# Mutating a minibinder against an Asp23/Gls24 family protein

Our target was an Asp23/Gls24 family envelope stress response protein from Mycoplasmatota.

Target sequence: MNWINVSYNSNQTYIVQESALLNAIELVISSAKNVIKSSVPKLEIDPDHSNLNILIEIKLKNITKEHDPYSIVKDLTFDIEESVRALIDKKPKNVQVILLDIY

Starting binder: GIKKLKRLGKKLEKKMKKVLEILEAGDEKLLKELEKEVEEFMDTFTEIAKEAVKNGYKVPLTPDDSIKPKKVAGKEYKIGFKIFLIPNN

The predicted pose of the binder on its target:
Amino acid sequence: MNWINVSYNSNQTYIVQESALLNAIELVISSAKNVIKSSVPKLEIDPDHSNLNILIEIKLKNITKEHDPYSIVKDLTFDIEESVRALIDKKPKNVQVILLDIY
Amino acid sequence: GIKKLKRLGKKLEKKMKKVLEILEAGDEKLLKELEKEVEEFMDTFTEIAKEAVKNGYKVPLTPDDSIKPKKVAGKEYKIGFKIFLIPNN
Repeated sequence: MNWINVSYNSNQTYIVQESALLNAIELVISSAKNVIKSSVPKLEIDPDHSNLNILIEIKLKNITKEHDPYSIVKDLTFDIEESVRALIDKKPKNVQVILLDIY
Repeated sequence: GIKKLKRLGKKLEKKMKKVLEILEAGDEKLLKELEKEVEEFMDTFTEIAKEAVKNGYKVPLTPDDSIKPKKVAGKEYKIGFKIFLIPNN
């Protein structure tokens, strides 16, 4: 039921529902190789509905020299930020990744 | 244990400083050194992550936006995370 207000131009605004942001973020996570989603992403939308903080919990699998944990998390974070930017025209305030395990 | 994590953390900090120093220089002559240092940084990070998880810590990673991406020889490098160790309840 929560939302973000997005200013389109000086005379127009639109609403991005939390469910749309959640779906976009979950798609990014499910598309990431070597990443296992461990919980539903937590979105903390600001009281003024201008932006949000994002917390995700993951596990990593099949890591290699070419697909190391640092690079995987960096790329995942970037992809999440771009997915959110596509919806609300700005980066989220913060994306925090909690690494729970490595296989 | 905790002793190993402290040692690895100091090593990671040293490697991150070296990588950032080379990236700041932007000198293509240092490309081989940069690739080596980045690999070693990532290896150290992996070792820290494995050790922390094994010892019951969560590894929160937060991008450090104060460090801007740099290009060297057409390859973009984004180095910067704040790393915290939070005991797993």

Every structure and every effect on binding described here was computed rather than measured.

## 1. F45K/K58V

Our first candidate, F45K/K58V, ranked worse than the start. It put a charge in place of an aromatic ring on the binder's helix 2 and took a charge off strand 1. Neither design could be placed reliably on the target, so we could not blame either mutation.

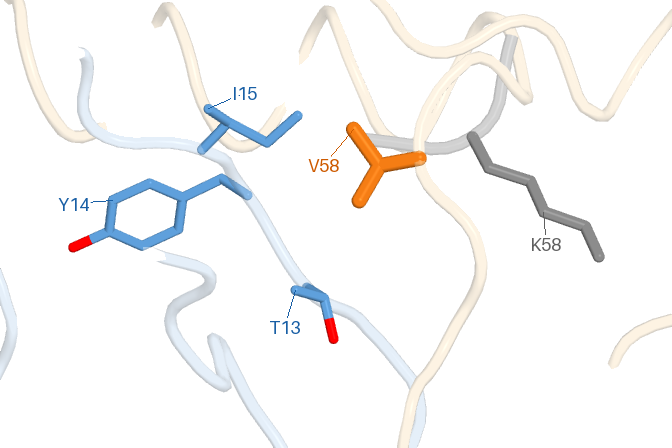
K58V is shown near target T13, Y14 and I15, with the old binder overlaid on the new pose, the old side chain gray, the new one orange and target residues blue. Each close-up shows one of several predicted models, with close polar atoms joined by dashes; the discussion ignores those that don't recur across predictions.

## 2. K58T

K58T also ranked below the start. Threonine generally suits a strand, but the binder's placement remained uncertain, leaving no contacts to explain the result.

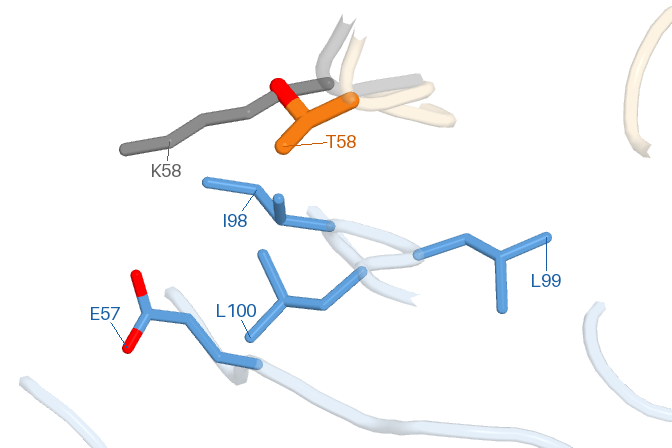
K58T is shown with target E57, I98, L99 and L100.

## 3. F41I

On helix 2, F41I was predicted to diminish binding. An aromatic ring gave way to a smaller, branched side chain, again without a trustworthy model of the complex.

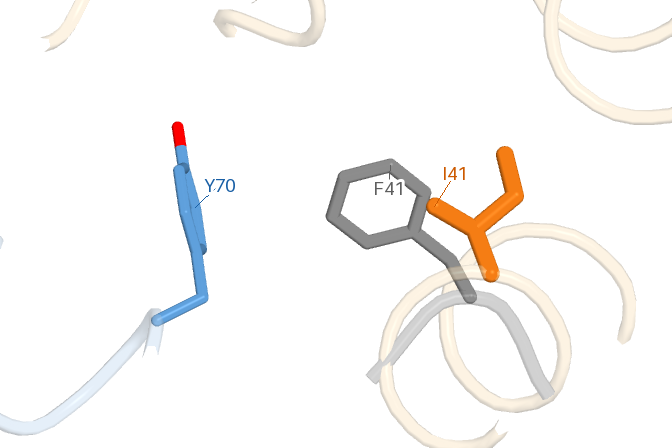
F41I appears beside target Y70.

## 4. F45V

One helical turn along, F45V ranked worse. The docking was still unclear, but with both valine and lysine appearing in poorer candidates, the ring may have been useful.

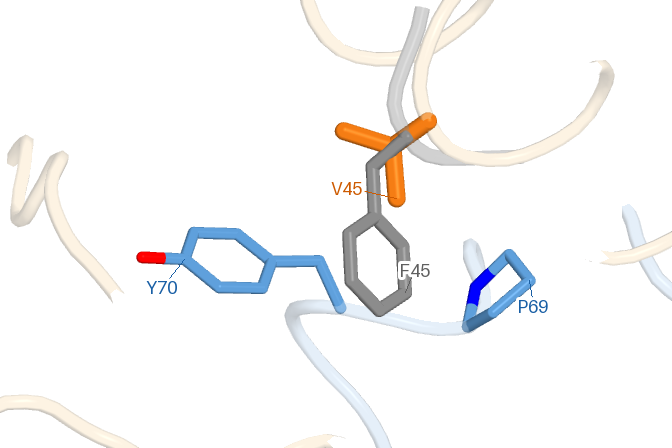
F45V is drawn with target P69 and Y70.

## 5. V59Y

V59Y, on strand 1, was predicted to diminish binding. Tyrosine added bulk and a hydroxyl group, though we had no dependable view of what they met. The start remained the running best.

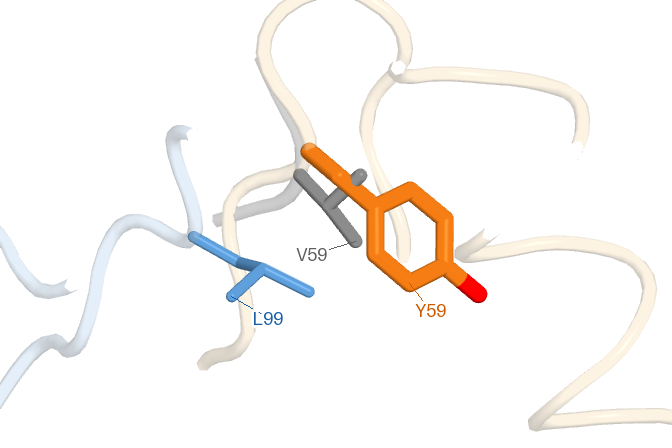
V59Y is shown beside target L99.

## 6. K78D

The loop mutation K78D ranked better and became the running best. Now the model settled on a credible placement, in which binder D78 lay against target K74 and formed a salt bridge with it. The original lysine had probably been repelled by that positive charge.

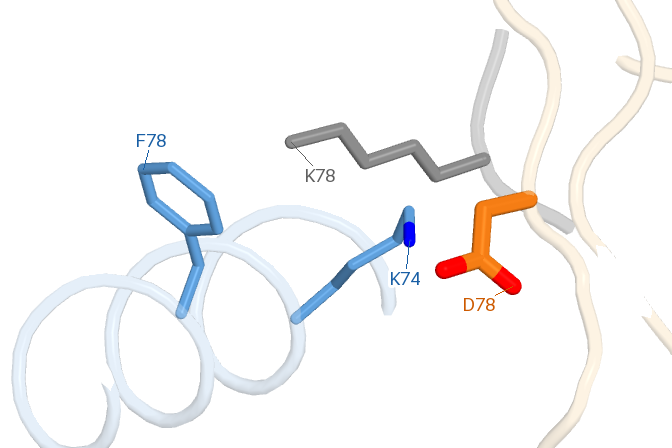
K78D appears with target K74 and F78.

## 7. M42H

Added to K78D, M42H was predicted to boost binding and was carried forward. Methionine on helix 2 had rested against target D68 and Y70. Histidine kept both contacts and added hydrogen bonds to target D68 and S71, although binder P60 lost touch with target I98. This patch seemed to reward a side chain that could both pack and make polar bonds.

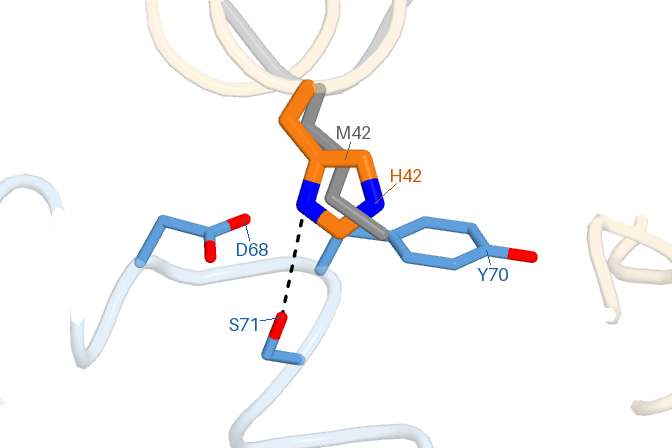
M42H is shown among target D68, Y70 and S71.

## 8. H42F

At the same position, H42F ranked far worse, and the binder no longer had a reliable placement. Phenylalanine offered a ring without histidine's nitrogens, which suggested that the hydrogen bonds to target D68 and S71 mattered more than aromatic character.

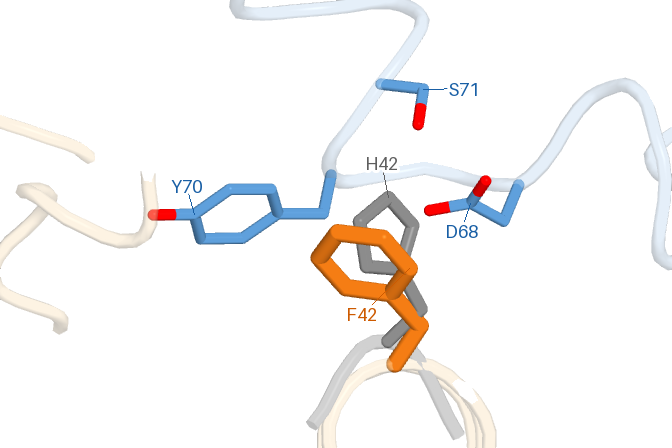
H42F is drawn with target D68, Y70 and S71.

## 9. V59W

V59W ranked worse than the running best. Binder V59 had paired with target L99 through a backbone hydrogen bond, whereas tryptophan only grazed target V97, I98 and L99. New hydrogen bonds formed elsewhere, but the salt bridge from binder E39 to target K65 disappeared. Together with V59Y, this hinted that large rings fitted poorly here.

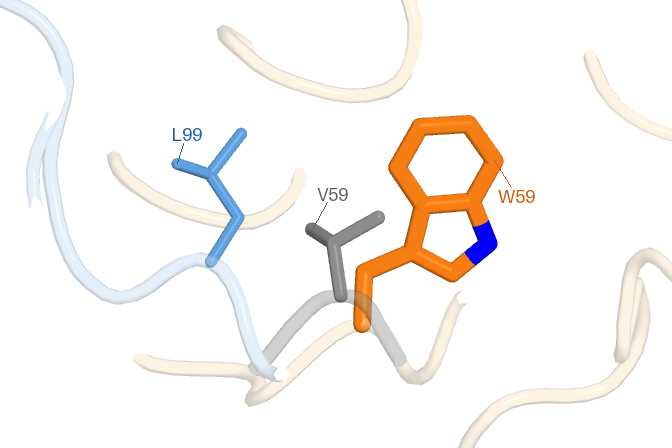
V59W appears beside target L99.

## 10. T46I/I79M

The pair T46I/I79M was predicted to diminish binding. Locally, little changed: position 46 on helix 2 still touched target P69, and the loop backbone at 79 still bonded to target Y70. Elsewhere, contacts came and went, and binder H42 lost its hydrogen bond to target S71. We could not assign the decline to either mutation.

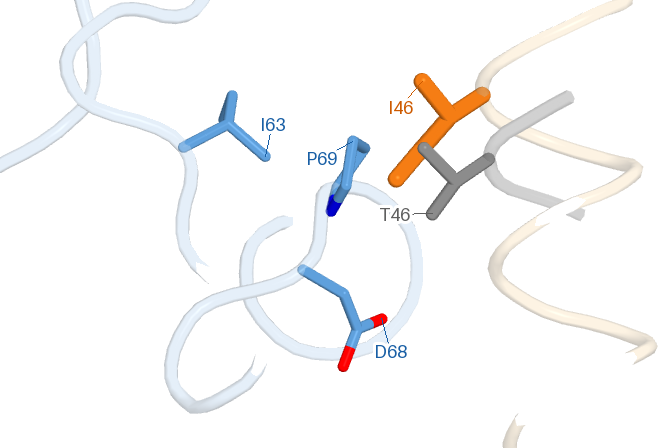
T46I is shown with target I63, D68 and P69.

## 11. L61F

With L61F, the ranking was essentially unchanged, so leucine stayed. Both residues touched target V73 and held strand 1 to the backbone of target V97. The ring also leaned on target V97 and L99, but binder T62 lost its hydrogen bond to target N94, perhaps cancelling the gain.

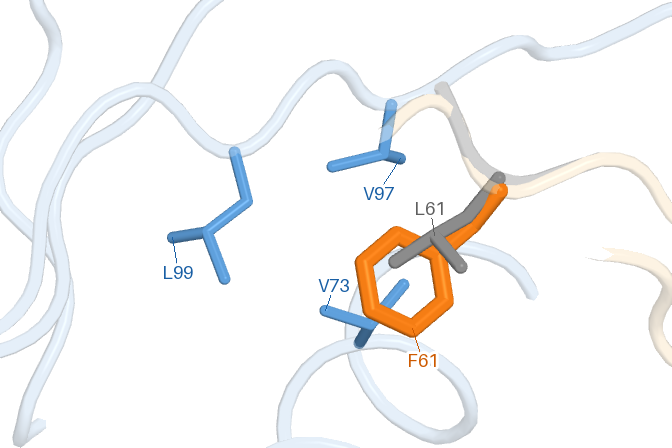
L61F is drawn with target V73, V97 and L99.

## 12. V53F

V53F ranked far better, giving us a new running best. From helix 2, valine had reached target L100 and D101; phenylalanine reached L99 and I102 as well. Other binder residues gained contacts too: F45 with target L99, P60 with target I98, and L61 with target Y70. The larger ring plausibly covered more hydrophobic surface and helped seat its neighbours.

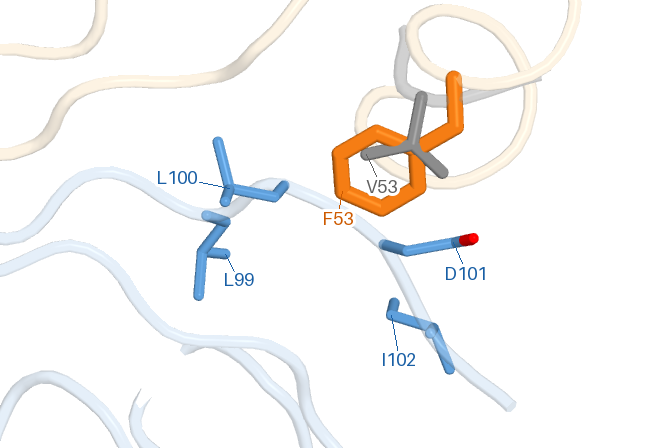
V53F appears with target L99, L100, D101 and I102.

## 13. F53V/F81Y

F53V/F81Y was predicted to diminish binding sharply. Returning to valine gave up position 53's contacts with target L99 and I102. On strand 4, tyrosine kept phenylalanine's contacts with target Y70, K74 and T77 and added hydrogen bonds. Given candidate 12, the reversion was the likely cause, though F81Y was never tested alone.

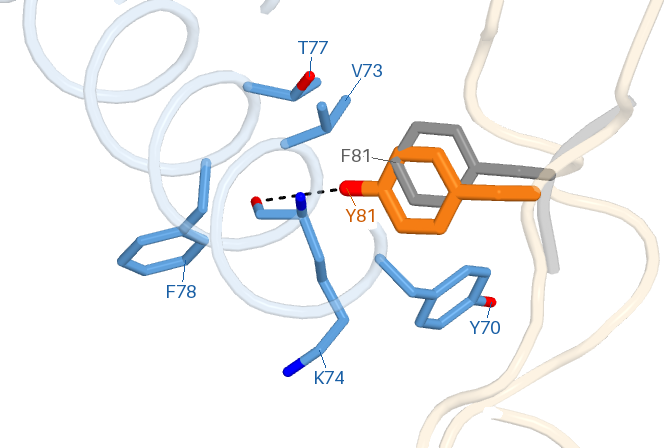
F81Y is shown with target Y70, V73, K74, T77 and F78.

## 14. F41N

F41N ranked far worse. Binder F41 had lain against target Y70, while the small, polar asparagine found no lasting partner on the target. Binder L61 lost its hold on Y70 too. Recall that isoleucine had also ranked worse here: the position seemed to need a ring.

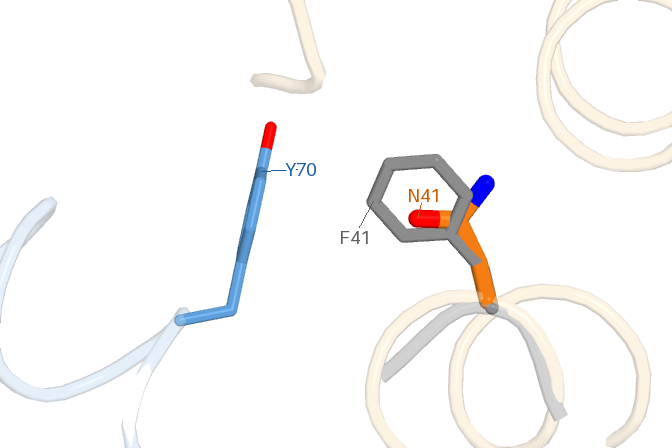
F41N is drawn beside target Y70.

## 15. P60L

P60L made little difference to predicted binding and was not kept. Proline on strand 1 had touched target Q96 and I98, and leucine retained only I98. Neighbouring binder T62 and P63 each traded one partner for another, so the changes may simply have balanced.

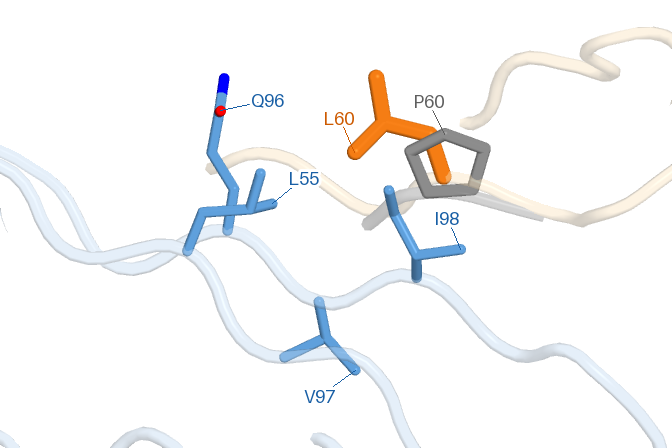
P60L appears with target L55, Q96, V97 and I98.

## 16. F41Y

F41Y ranked about level with the running best, which kept its phenylalanine. Tyrosine met target Y70 just as its predecessor had. That supported our reading of position 41: the ring mattered, and the hydroxyl added nothing evident.

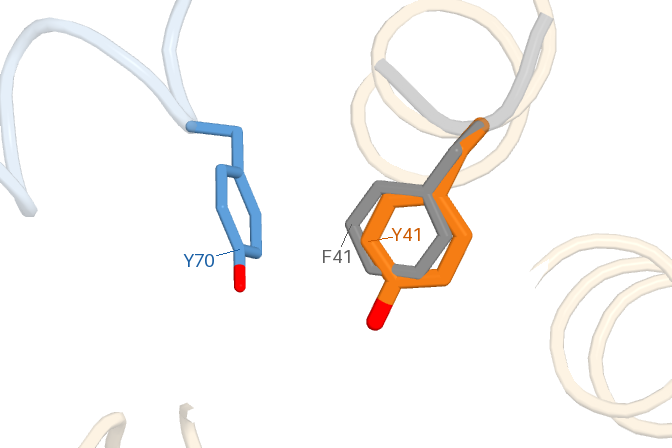
F41Y is shown beside target Y70.

## 17. D78W/F81L

Together, D78W/F81L were predicted to boost binding, and both entered the running best. Tryptophan lay against target K74, as aspartate had. At position 81, leucine kept target Y70 and K74, exchanged T77 for V73, and gained a backbone hydrogen bond to Y70, as did binder G80. Binder K50 reached target I102, while binder L61 shed some contacts.

Neither mutation could take the credit alone. Still, a negative charge at 78 appeared dispensable, so the earlier benefit may have come largely from removing lysine.

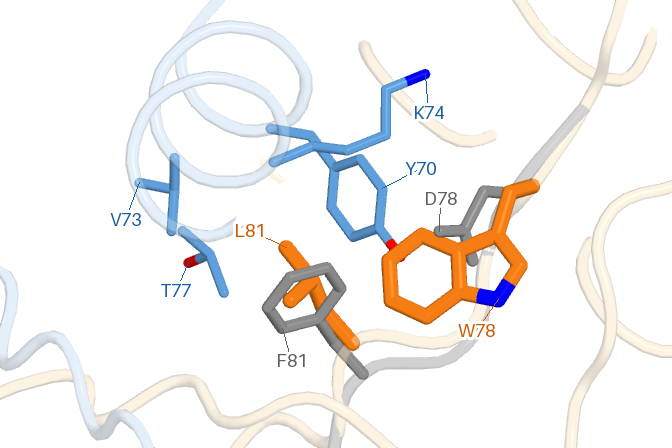
D78W/F81L is drawn with target Y70, V73, K74 and T77.

## 18. T46M

T46M ranked far worse. Threonine had touched only target P69, and methionine extended to I63 and I102 as well. But two hydrogen bonds vanished, from binder H42 to target S71 and from binder T62 to target N94. The first had also gone in the candidate carrying T46I, so extra bulk here may have disturbed the nearby histidine.

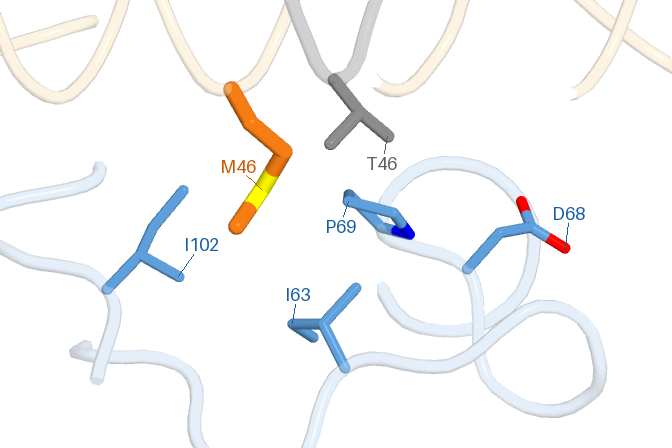
T46M appears with target I63, D68, P69 and I102.

## 19. L61Y

L61Y was predicted to diminish binding greatly. Tyrosine preserved the backbone bond to target V97 and the contact with V73, and also pressed against target Y70, K74, T77 and V97. Among other shifts, binder K50 lost target I102 and binder T62 lost target N94. Since phenylalanine had been tolerated, albeit in an earlier design, burying the extra hydroxyl may have been the cost.

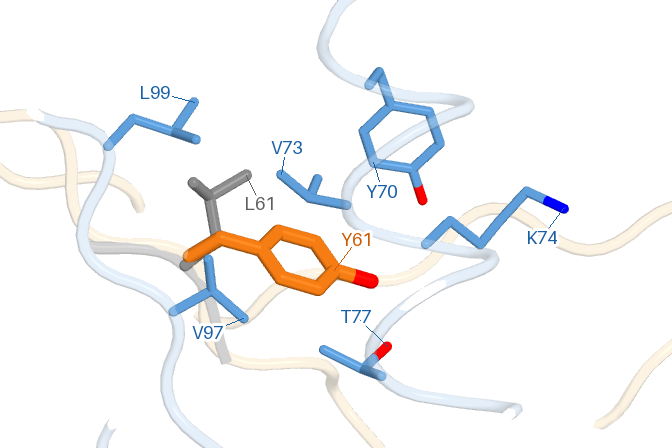
L61Y is shown with target Y70, V73, K74, T77, V97 and L99.

## The overall best and what the predictions favored

Candidate 17 was the overall best, differing from the start by M42H/V53F/K78W/F81L. It ranked far better than the start, and its interface was modelled with confidence.

Final binder: GIKKLKRLGKKLEKKMKKVLEILEAGDEKLLKELEKEVEEFHDTFTEIAKEAFKNGYKVPLTPDDSIKPKKVAGKEYWIGLKIFLIPNN

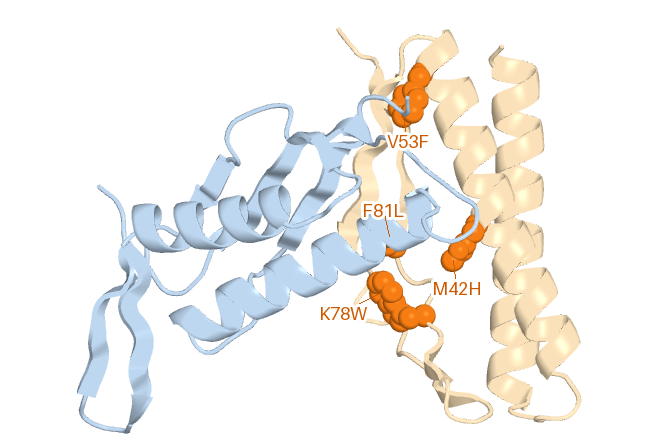
The whole final complex is shown with the target pale blue, the binder pale orange and the side chains that differ from the start as orange spheres.

So what did this target want? The predictions favored a binder strand paired with the target's own, with V59 and L61 bonding to the backbones of target L99 and V97. On helix 2, they favored an aromatic ring at 41 against target Y70, histidine at 42 bonding to target D68 and S71, and phenylalanines at 45 and 53 covering the patches around target P69 and L99. Binder W78 and L81, as a pair, suited the target helix around K74, while acidic binder E39, D43 and D65 met target K65 and K91.

The predictions disfavored lysine at binder position 78, losing the ring at 41, 45 or 53, and a nonpolar ring at 42. They also went against large aromatics at 59, longer side chains at 46 and tyrosine at 61. At those last two positions, a side chain could touch more of the target and still leave the design ranked far worse.